Biochemist: The target is the FKBP-type PPIase domain of FK506-binding protein 4 from Dictyostelium discoideum: GKKVGVKYIGKLTNGKTFDSSLRTPFTFRIGIREVIRGWDIGVASMKVGGKRRLTIPADLAYGRSGAPPSIPPNATLIFDVELVSCA

The starting antibody Fv, numbered sequentially along each chain, is: VH: QVQLVQSGAEVKKPGSSVKVSCKASGGFSDSYVISWVRQAPGQGLEWMGGILFYYGTTNYAQKFQGRVTITADESTSTAYMELSSLRSEDTAVYYCARGNFLQRFFAFWGQGTLVTVSS VL: DIQMTQSPSSLSASVGDRVTITCRASQSVGDVLNWYQQKPGKAPKLLIYAADILQSGVPSRFSGSGSGTDFTLTISSLQPEDFATYYCQQMHSRSWTFGQGTKVEIK

Structure prediction before any mutation:
């Protein structure tokens, strides 16, 4: 439920970037399904200043449907994340 | 606070085009989705399409494919929606809405732009 | 596209009543289902996301439930300011479609 700020870059397994927020931290409330489940799990244990690579299977991301046009069905997503704030 | 400010009302003739702007200010991410949603008088909300602002990737509702073009100008933080071959049934209030690709909801909405199509 | 069907299309209720609005998806949308409130002349306002999570600043009398294809918005004790039209929206996949709306009128 805490508000966190995260810088990130998200890629498909073929290396194609589908989303990023590298200059301005993306702010959201952790652990309450405000983002995909893989993020709630993967960011929850981070400490401020921490950096992590999250490899998120489709079941914890966008599933069989994907998120057209950027995320195909059954996609595994790779995020490099940096936790920059936690309140 | 995130604010979305849209361009003013327009009156258009059938067969013409309209281009509505949506300027975003504030916010907590370089990356966000701008969607366009319209509402005809007395009717419900109809999603038209959206754009991943920084990357320009677009997604259009099938109904509007071929008639709608959504673009973004990073330097002015402004998204645009252009609807062509206007008909009287395109008379509506057009809203822009902002979400983040990861969040899958739209928490921020523009004030709406009335587009009237009449001969 | 996934079709979202709301029921009822409109209803009249008194202050203090419990109001229930349903939303049915033509195929599963998991829990990626949002509820918006819209008052005349105003833009929609997000009330609930992920089927049952209350947006910050929304009164606790609003609640959501459901998953898959069947979803419910409940107002536990209707207030005069709740006179509005309510929309469900899926953002699971494909187009991000809205239900047709439910108008709530105060008797």
């Amino acid at each position: 439920g805490k508000k966190v700020g995260v810088k990130y870059i998200g890629k498909l397994t073929n290396g194609k970037t589908f989303d990023s927020s590298l200059r301005t931290p993306f702010t959201f409330r952790i652990g309450i399904r405000e983002v995909i489940r893989g993020w709630d799990i993967g960011v929850a244990s981070m400490k401020v200043g921490g950096k992590r690579r999250l490899t998120i299977p489709a079941d914890l991301a966008y599933g069989r449907s994907g998120a057209p046009p950027s995320i195909p069905p059954n996609a595994t997503l790779i995020f490099d994340v940096e936790l920059v704030s936690c309140a | 606070q995130v604010q979305l400010v849209q361009s003013g009302a327009e009156v258009k003739k059938p067969g013409s085009s309209v281009k509505v702007s949506c300027k975003a200010s504030g916010g907590f991410s370089d990356s966000y989705v701008i969607s366009w949603v319209r509402q005809a008088p007395g009717q419900g909300l109809e999603w038209m399409g959206g754009i991943l602002f920084y990357y320009g990737t677009t997604n259009y509702a099938q109904k509007f494919q071929g008639r709608v073009t959504i673009t973004a100008d990073e330097s002015t933080s402004t998204a645009y929606m252009e609807l062509s071959s206007l008909r009287s049934e395109d008379t509506a209030v057009y809203y822009c809405a902002r979400g983040n690709f990861l969040q899958r909801f739209f928490a921020f909405w523009g004030q709406g732009t009335l587009v009237t199509v009449s001969s | 596209d996934i079709q979202m069907t709301q029921s009822p299309s409109s209803l009249s209720a008194s202050v203090g009543d419990r109001v229930t609005i349903t939303c049915r998806a033509s195929q599963s949308v998991g829990d990626v289902l949002n509820w918006y409130q819209q008052k005349p002349g105003k833009a929609p306002k997000l009330l609930i996301y992920a089927a049952d999570i209350l947006q910050s600043g929304v009164p606790s009398r609003f609640s959501g439930s459901g998953s898959g294809t069947d979803f419910t918005l409940t107002i536990s004790s209707l207030q005069p300011e709740d006179f509005a039209t309510y929309y469900c929206q899926q953002m699971h996949s494909r187009s991000w479609t809205f239900g047709q709306g439910t108008k709530v009128e105060i008797k």

Structural biologist: All the structures and binding effects here are computer predictions, not measurements.

Biochemist: VH Asp30 forms a salt bridge with target Arg23, while VL Tyr49 hydrogen-bonds to target Arg29 and rests against Glu34. With VH Asp30→Ser + VL Tyr49→Thr, would the predicted grip be firmer?

Structural biologist: No, far weaker, so the starting sequence remains our working design. No reliable pose emerges. Both replacements are shorter and may not reach the old partners, but either could be responsible.

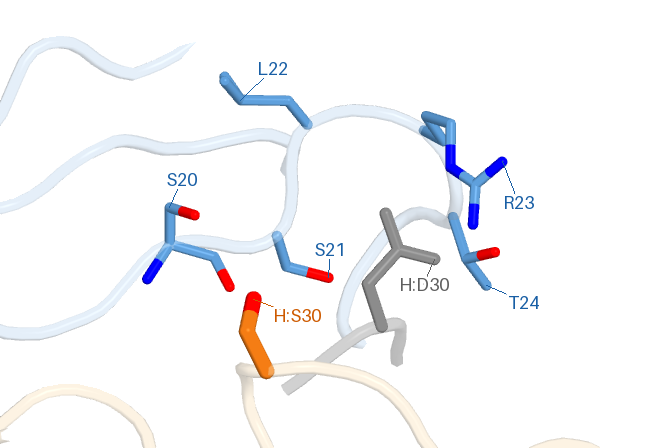
VH Asp30→Ser, overlaid on the earlier pose near target Ser21 and Arg23, with the old side chain gray, the new one orange and target residues blue. Only one of the repeated predictions is pictured each time, with dashes for its possible hydrogen bonds; some don't hold up in repeat predictions, and the text doesn't count them.

Biochemist: VH Ser31 hydrogen-bonds to target Asp19, and VH Leu102 nestles among target Tyr8, Phe26, Val35, Ile36, Trp39 and Phe79. Would VH Ser31→Asp + VH Leu102→Asp give a better predicted binder?

Structural biologist: No, a far worse one, with no dependable pose. We discard it. One carboxylate would probably face target Asp19, and the other would shed its water to enter a greasy pocket.

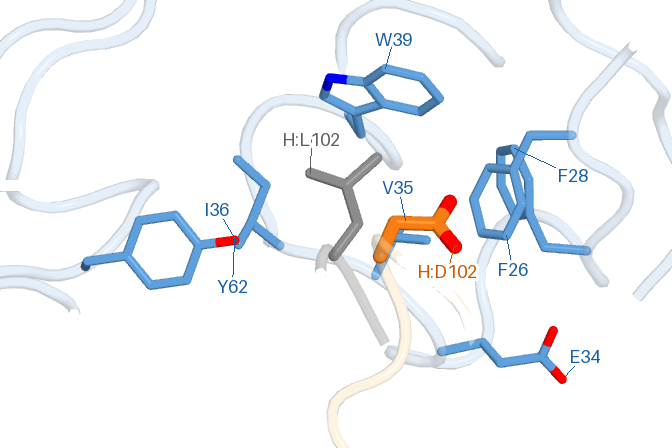
VH Leu102→Asp, overlaid on the earlier pose near target Phe26, Ile36 and Trp39.

Biochemist: VL Asp31 pairs with the charge of target Arg33, and VL Ile53 lies against that arginine. Does VL Asp31→Gly + VL Ile53→Thr leave the target more firmly bound in the model?

Structural biologist: No, less firmly, so neither stays. The pose is uncertain, but removing both a countercharge and a nonpolar surface plausibly leaves target Arg33 poorly supported.

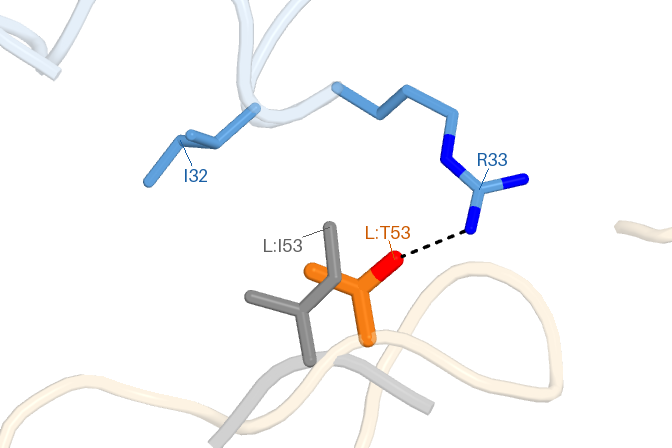
VL Ile53→Thr beside target Ile32 and Arg33.

Biochemist: Besides that VL Ile53 contact, VL His92 hydrogen-bonds to target Ser65. Is VL Ile53→Arg + VL His92→Tyr predicted to help or hurt?

Structural biologist: Help, and this becomes the working design. VL Tyr92 lies against target Ser65 and makes a backbone hydrogen bond with it. However, VL Arg53 brings a positive charge near target Arg33, and VL Tyr49 loses its bond to target Arg29, so the contacts don't clearly explain the gain.

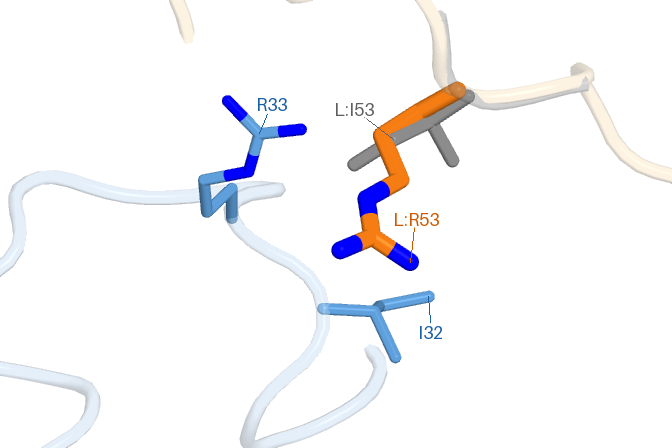
VL Ile53→Arg beside target Ile32 and Arg33.

Biochemist: VH Leu102 fills the hydrophobic pocket, and VH Arg104 leans on target Tyr62. Does VH Leu102→Trp + VH Arg104→Lys gain or lose predicted affinity?

Structural biologist: It loses a great deal, and we drop it. There is no trustworthy pose. Tryptophan may be too bulky for the pocket, though lysine also gives up the flat guanidinium group that suits an aromatic neighbor.

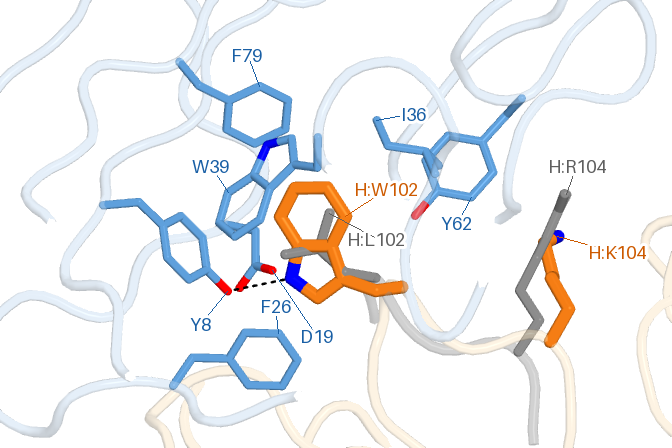
VH Leu102→Trp + VH Arg104→Lys near target Phe26, Trp39 and Tyr62.

Biochemist: VH Ser29 hydrogen-bonds to target Ser21, VL Asp31 pairs with target Arg33, and VL Ser56 grazes target Arg29. Is predicted binding impaired by VH Ser29→Val + VL Asp31→Gly + VL Ser56→Phe?

Structural biologist: Yes, severely, so the working design stands. The pose is unresolved. Losing both a hydroxyl and a salt bridge could account for it, but the three effects can't be separated.

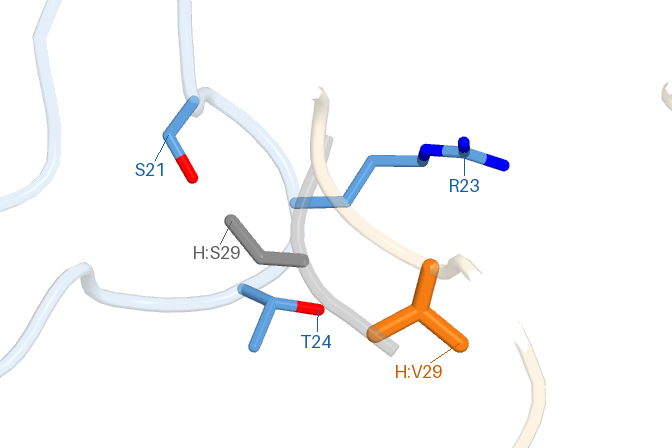
VH Ser29→Val, overlaid on the earlier pose near target Ser21, Arg23 and Thr24.

Biochemist: VH Asp30 contacts target Ser21 and bridges to Arg23, while VH Asn100 touches target Phe26. Would VH Asp30→Gln + VH Asn100→Tyr hold the target more firmly in the model?

Structural biologist: No, about as firmly, and we keep neither. VH Gln30 hydrogen-bonds to the backbone of target Leu22 and Arg23, and VH Tyr100 still meets target Phe26. VH Ser29 and Ser31 lose their hydrogen bonds, but VH Glu74 takes over the salt bridge, perhaps compensating.

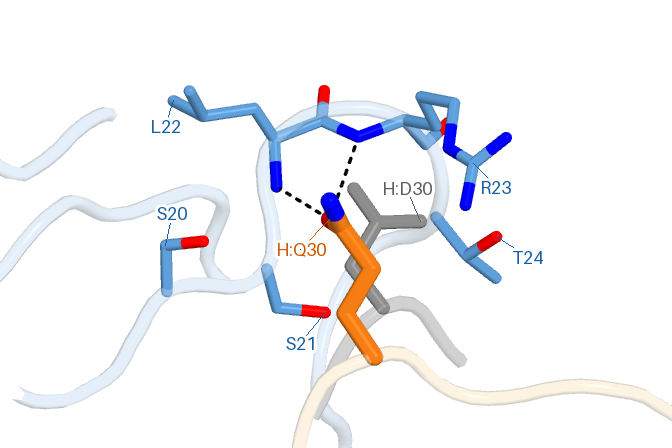
VH Asp30→Gln beside target Ser21, Leu22 and Arg23.

Biochemist: VH Thr57 rests on target Pro69, VL Asp52 pairs with target Arg33, and VL Ser56 skims target Arg29. Would VH Thr57→Val + VL Asp52→Leu + VL Ser56→Glu make a better predicted binder?

Structural biologist: No, an equivalent one, which we set aside. VH Val57 keeps the proline contact, VL Glu56 only brushes the target, and VL Leu52 makes no lasting contact. VL Arg53 no longer crowds target Arg33, which may offset the lost salt bridge.

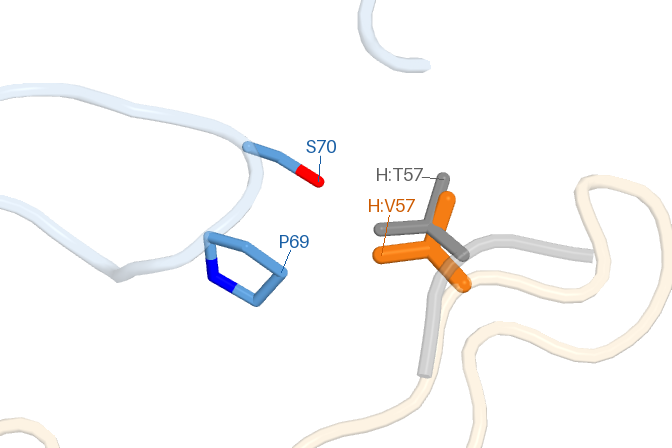
VH Thr57→Val beside target Pro69 and Ser70.

Biochemist: VH Tyr54 has no stable contact. VH Phe101 touches target Phe18, Asp19, Tyr62, Ala67 and Ile71. Does VH Tyr54→Gln + VH Phe101→Leu tighten the modelled binding?

Structural biologist: Yes, greatly, and both enter the working design. VH Leu101 retains target Phe18, Asp19 and Ile71, plus a backbone hydrogen bond to Tyr62. VH Gln54 just brushes target Ser20, and VH Asp30 gains a bond to target Thr24. Leucine may fit more comfortably than a ring, though the glutamine could also contribute.

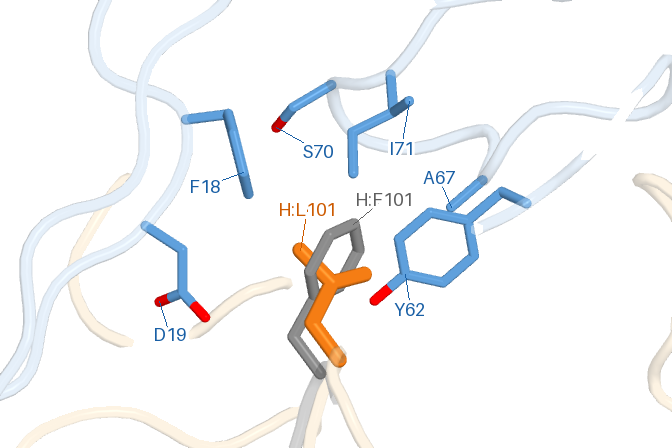
VH Phe101→Leu among target Phe18, Asp19, Tyr62 and Ile71.

Biochemist: VH Leu52 lightly touches target Phe18, Asp19 and Ser70, near the site VH Leu101 occupies. Should we expect VH Leu52→Val + VH Leu101→Tyr to help or hurt?

Structural biologist: Hurt, badly, so both leucines stay. VH Val52 loses touch with the target. VH Tyr101 adds hydrogen bonds to target Ala67 and Ser70 but leaves Phe18. The new bonds may not repay the lost nonpolar fit.

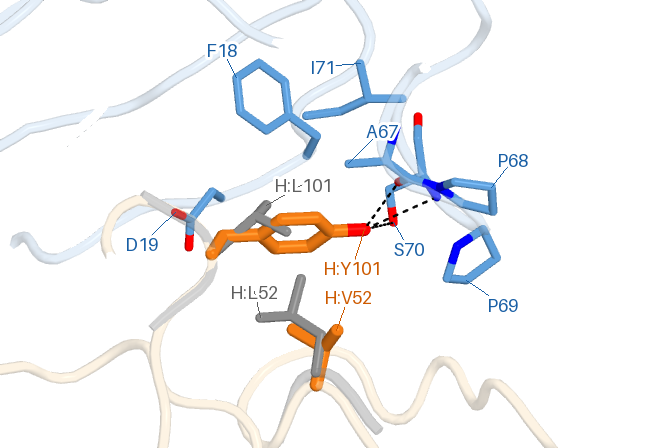
VH Leu52→Val + VH Leu101→Tyr near target Phe18, Ala67 and Ser70.

Biochemist: VH Phe28 lies against target Thr27, sharing a backbone hydrogen bond. VH Tyr55 touches target Thr17 and Asp19 and hydrogen-bonds to Ser20. VL Ser95 has no regular partner. Does VH Phe28→Thr + VH Tyr55→Phe + VL Ser95→Pro gain or lose predicted affinity?

Structural biologist: It gains, and all three carry forward. VH Thr28 hydrogen-bonds to target Thr27, and VH Phe55 spreads across target Thr17 through Ser20. VL Pro95 stays clear but may stiffen its loop, where VL Arg94 now bonds to the backbone of target Pro68. Together these apparently outweigh a lost bond between VH Gln103 and target Glu34.

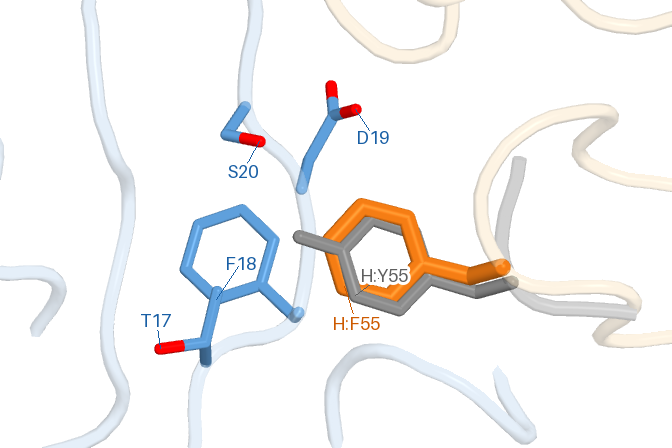
VH Tyr55→Phe against target Thr17, Phe18, Asp19 and Ser20.

Biochemist: VL Asp31 still pairs with target Arg33, and VL Ser93 grazes target Ser65. Does VL Asp31→Lys + VL Ser93→Thr impair predicted binding?

Structural biologist: Yes, and we drop the candidate. VL Thr93 makes the same faint contact, while VL Lys31 sets a positive charge beside target Arg33. Trading attraction for repulsion is the likely cost, and every candidate so far lacking this aspartate has fared worse.

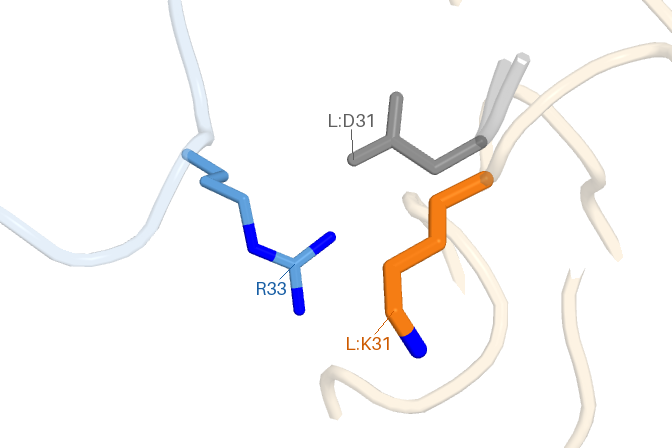
VL Asp31→Lys beside target Arg33.

Biochemist: VH Thr28 bonds to target Thr27, VH Leu52 now rests on target Asp19, and VH Leu101 contacts target Phe18, Asp19 and Ile71. Would VH Thr28→Phe + VH Leu52→Tyr + VH Leu101→Val strengthen the predicted hold?

Structural biologist: No, it becomes far weaker, so none is kept. VH Tyr52 bonds to target Asp19 and Ser20, but VH Phe28 only skims target Thr24, and VH Val101 loses target Phe18 and Ile71. Valine may be too short for this site.

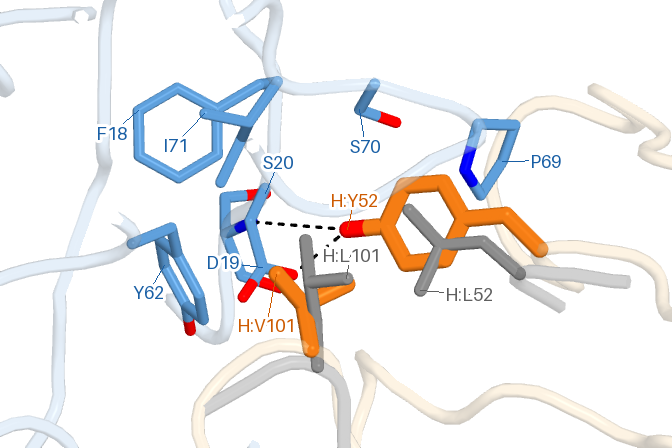
VH Leu52→Tyr + VH Leu101→Val near target Phe18, Asp19 and Ile71.

Biochemist: VH Ser31 hydrogen-bonds to target Asp19, which VH Leu52 also touches. Would VH Ser31→Gly + VH Leu52→Ile be a better predicted binder?

Structural biologist: No, a worse one, and the working design stands. Both new residues merely brush the target. Glycine has no hydroxyl and isoleucine branches differently, so the loss probably reflects a looser hold on target Asp19.

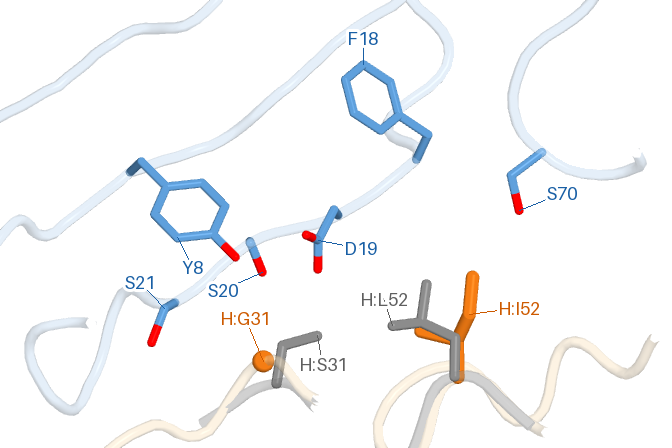
VH Ser31→Gly + VH Leu52→Ile near target Phe18, Asp19 and Ser70.

Biochemist: Neither VH Gly99 nor VL Trp96 consistently touches the target. Does VH Gly99→Asn + VL Trp96→Phe leave it more firmly bound in the model?

Structural biologist: Yes, more firmly, and we adopt both. Neither new residue makes lasting contact, but VH Asn100 gains a hydrogen bond to target Tyr8 and VH Gln103 regains target Glu34, while VL Arg94 loses its bond to target Pro68. The mutations may act indirectly by settling CDR-H3.

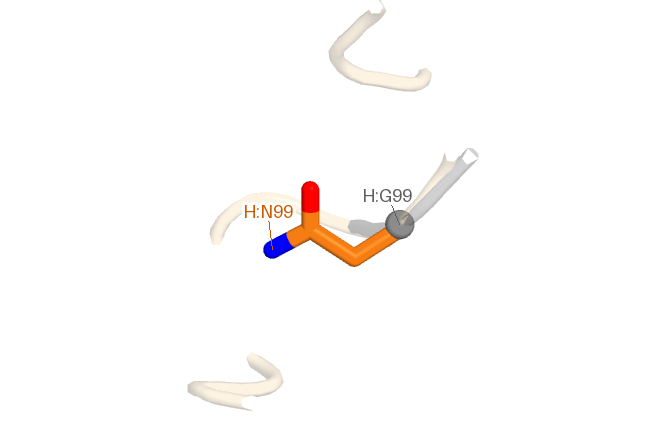
VH Gly99→Asn, with no target residue close enough to be drawn.

Biochemist: VH Thr28 bonds to target Thr27, and VL Tyr92 lies against target Ser65 with a backbone hydrogen bond. Is VH Thr28→Ile + VL Tyr92→Leu expected to help or hurt?

Structural biologist: Neither, really, so we keep the working design. VH Ile28 just grazes target Thr24 and Pro25, and VL Leu92 target Ser65 and Gly66. Both hydrogen bonds disappear, suggesting that these contacts contribute little.

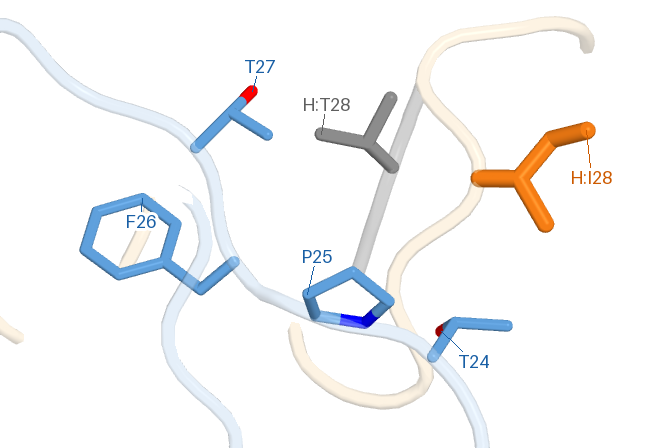
VH Thr28→Ile near target Thr24, Pro25 and Thr27.

Biochemist: Which design comes out best overall?

Structural biologist: The working design, which has a confidently modelled interface and is predicted to bind far better than the start: VH: QVQLVQSGAEVKKPGSSVKVSCKASGGTSDSYVISWVRQAPGQGLEWMGGILFQFGTTNYAQKFQGRVTITADESTSTAYMELSSLRSEDTAVYYCARNNLLQRFFAFWGQGTLVTVSS VL: DIQMTQSPSSLSASVGDRVTITCRASQSVGDVLNWYQQKPGKAPKLLIYAADRLQSGVPSRFSGSGSGTDFTLTISSLQPEDFATYYCQQMYSRPFTFGQGTKVEIK

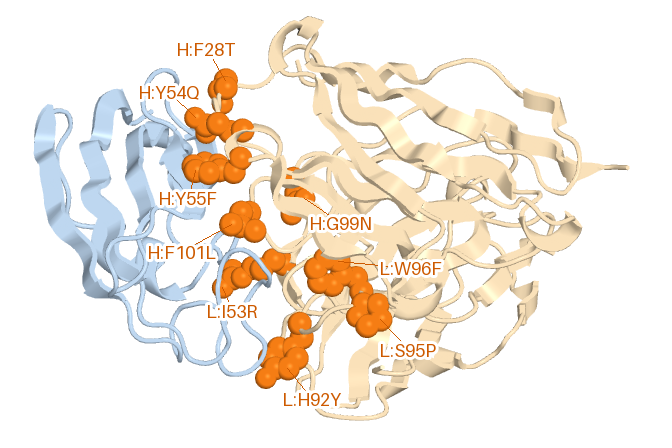
The final complex, with the target pale blue, the binder pale orange and side chains that differ from the start as orange spheres.

Biochemist: What does this target want from a binder?

Structural biologist: The predictions favor two medium-sized hydrophobic side chains in CDR-H3: VH Leu102 in the pocket around target Trp39, and VH Leu101 against target Phe18. Around them, they favor a hydroxyl at VH 31 and leucine at VH 52 for target Asp19, phenylalanine at VH 55, and hydrogen-bonding side chains at VH 29, 30, 100 and 103. Target Arg33 appears to want an acid at VL 31, while the one at VL 52 seems dispensable. VH 28 and VL 92 look tolerant, and residues behind the interface can matter.

They argue against aspartate or tryptophan at VH 102, tyrosine or valine at VH 101, and glycine or lysine at VL 31. Because every mutation comes with others, each preference is an inference, but extra hydrogen bonds don't appear to rescue a poor hydrophobic fit.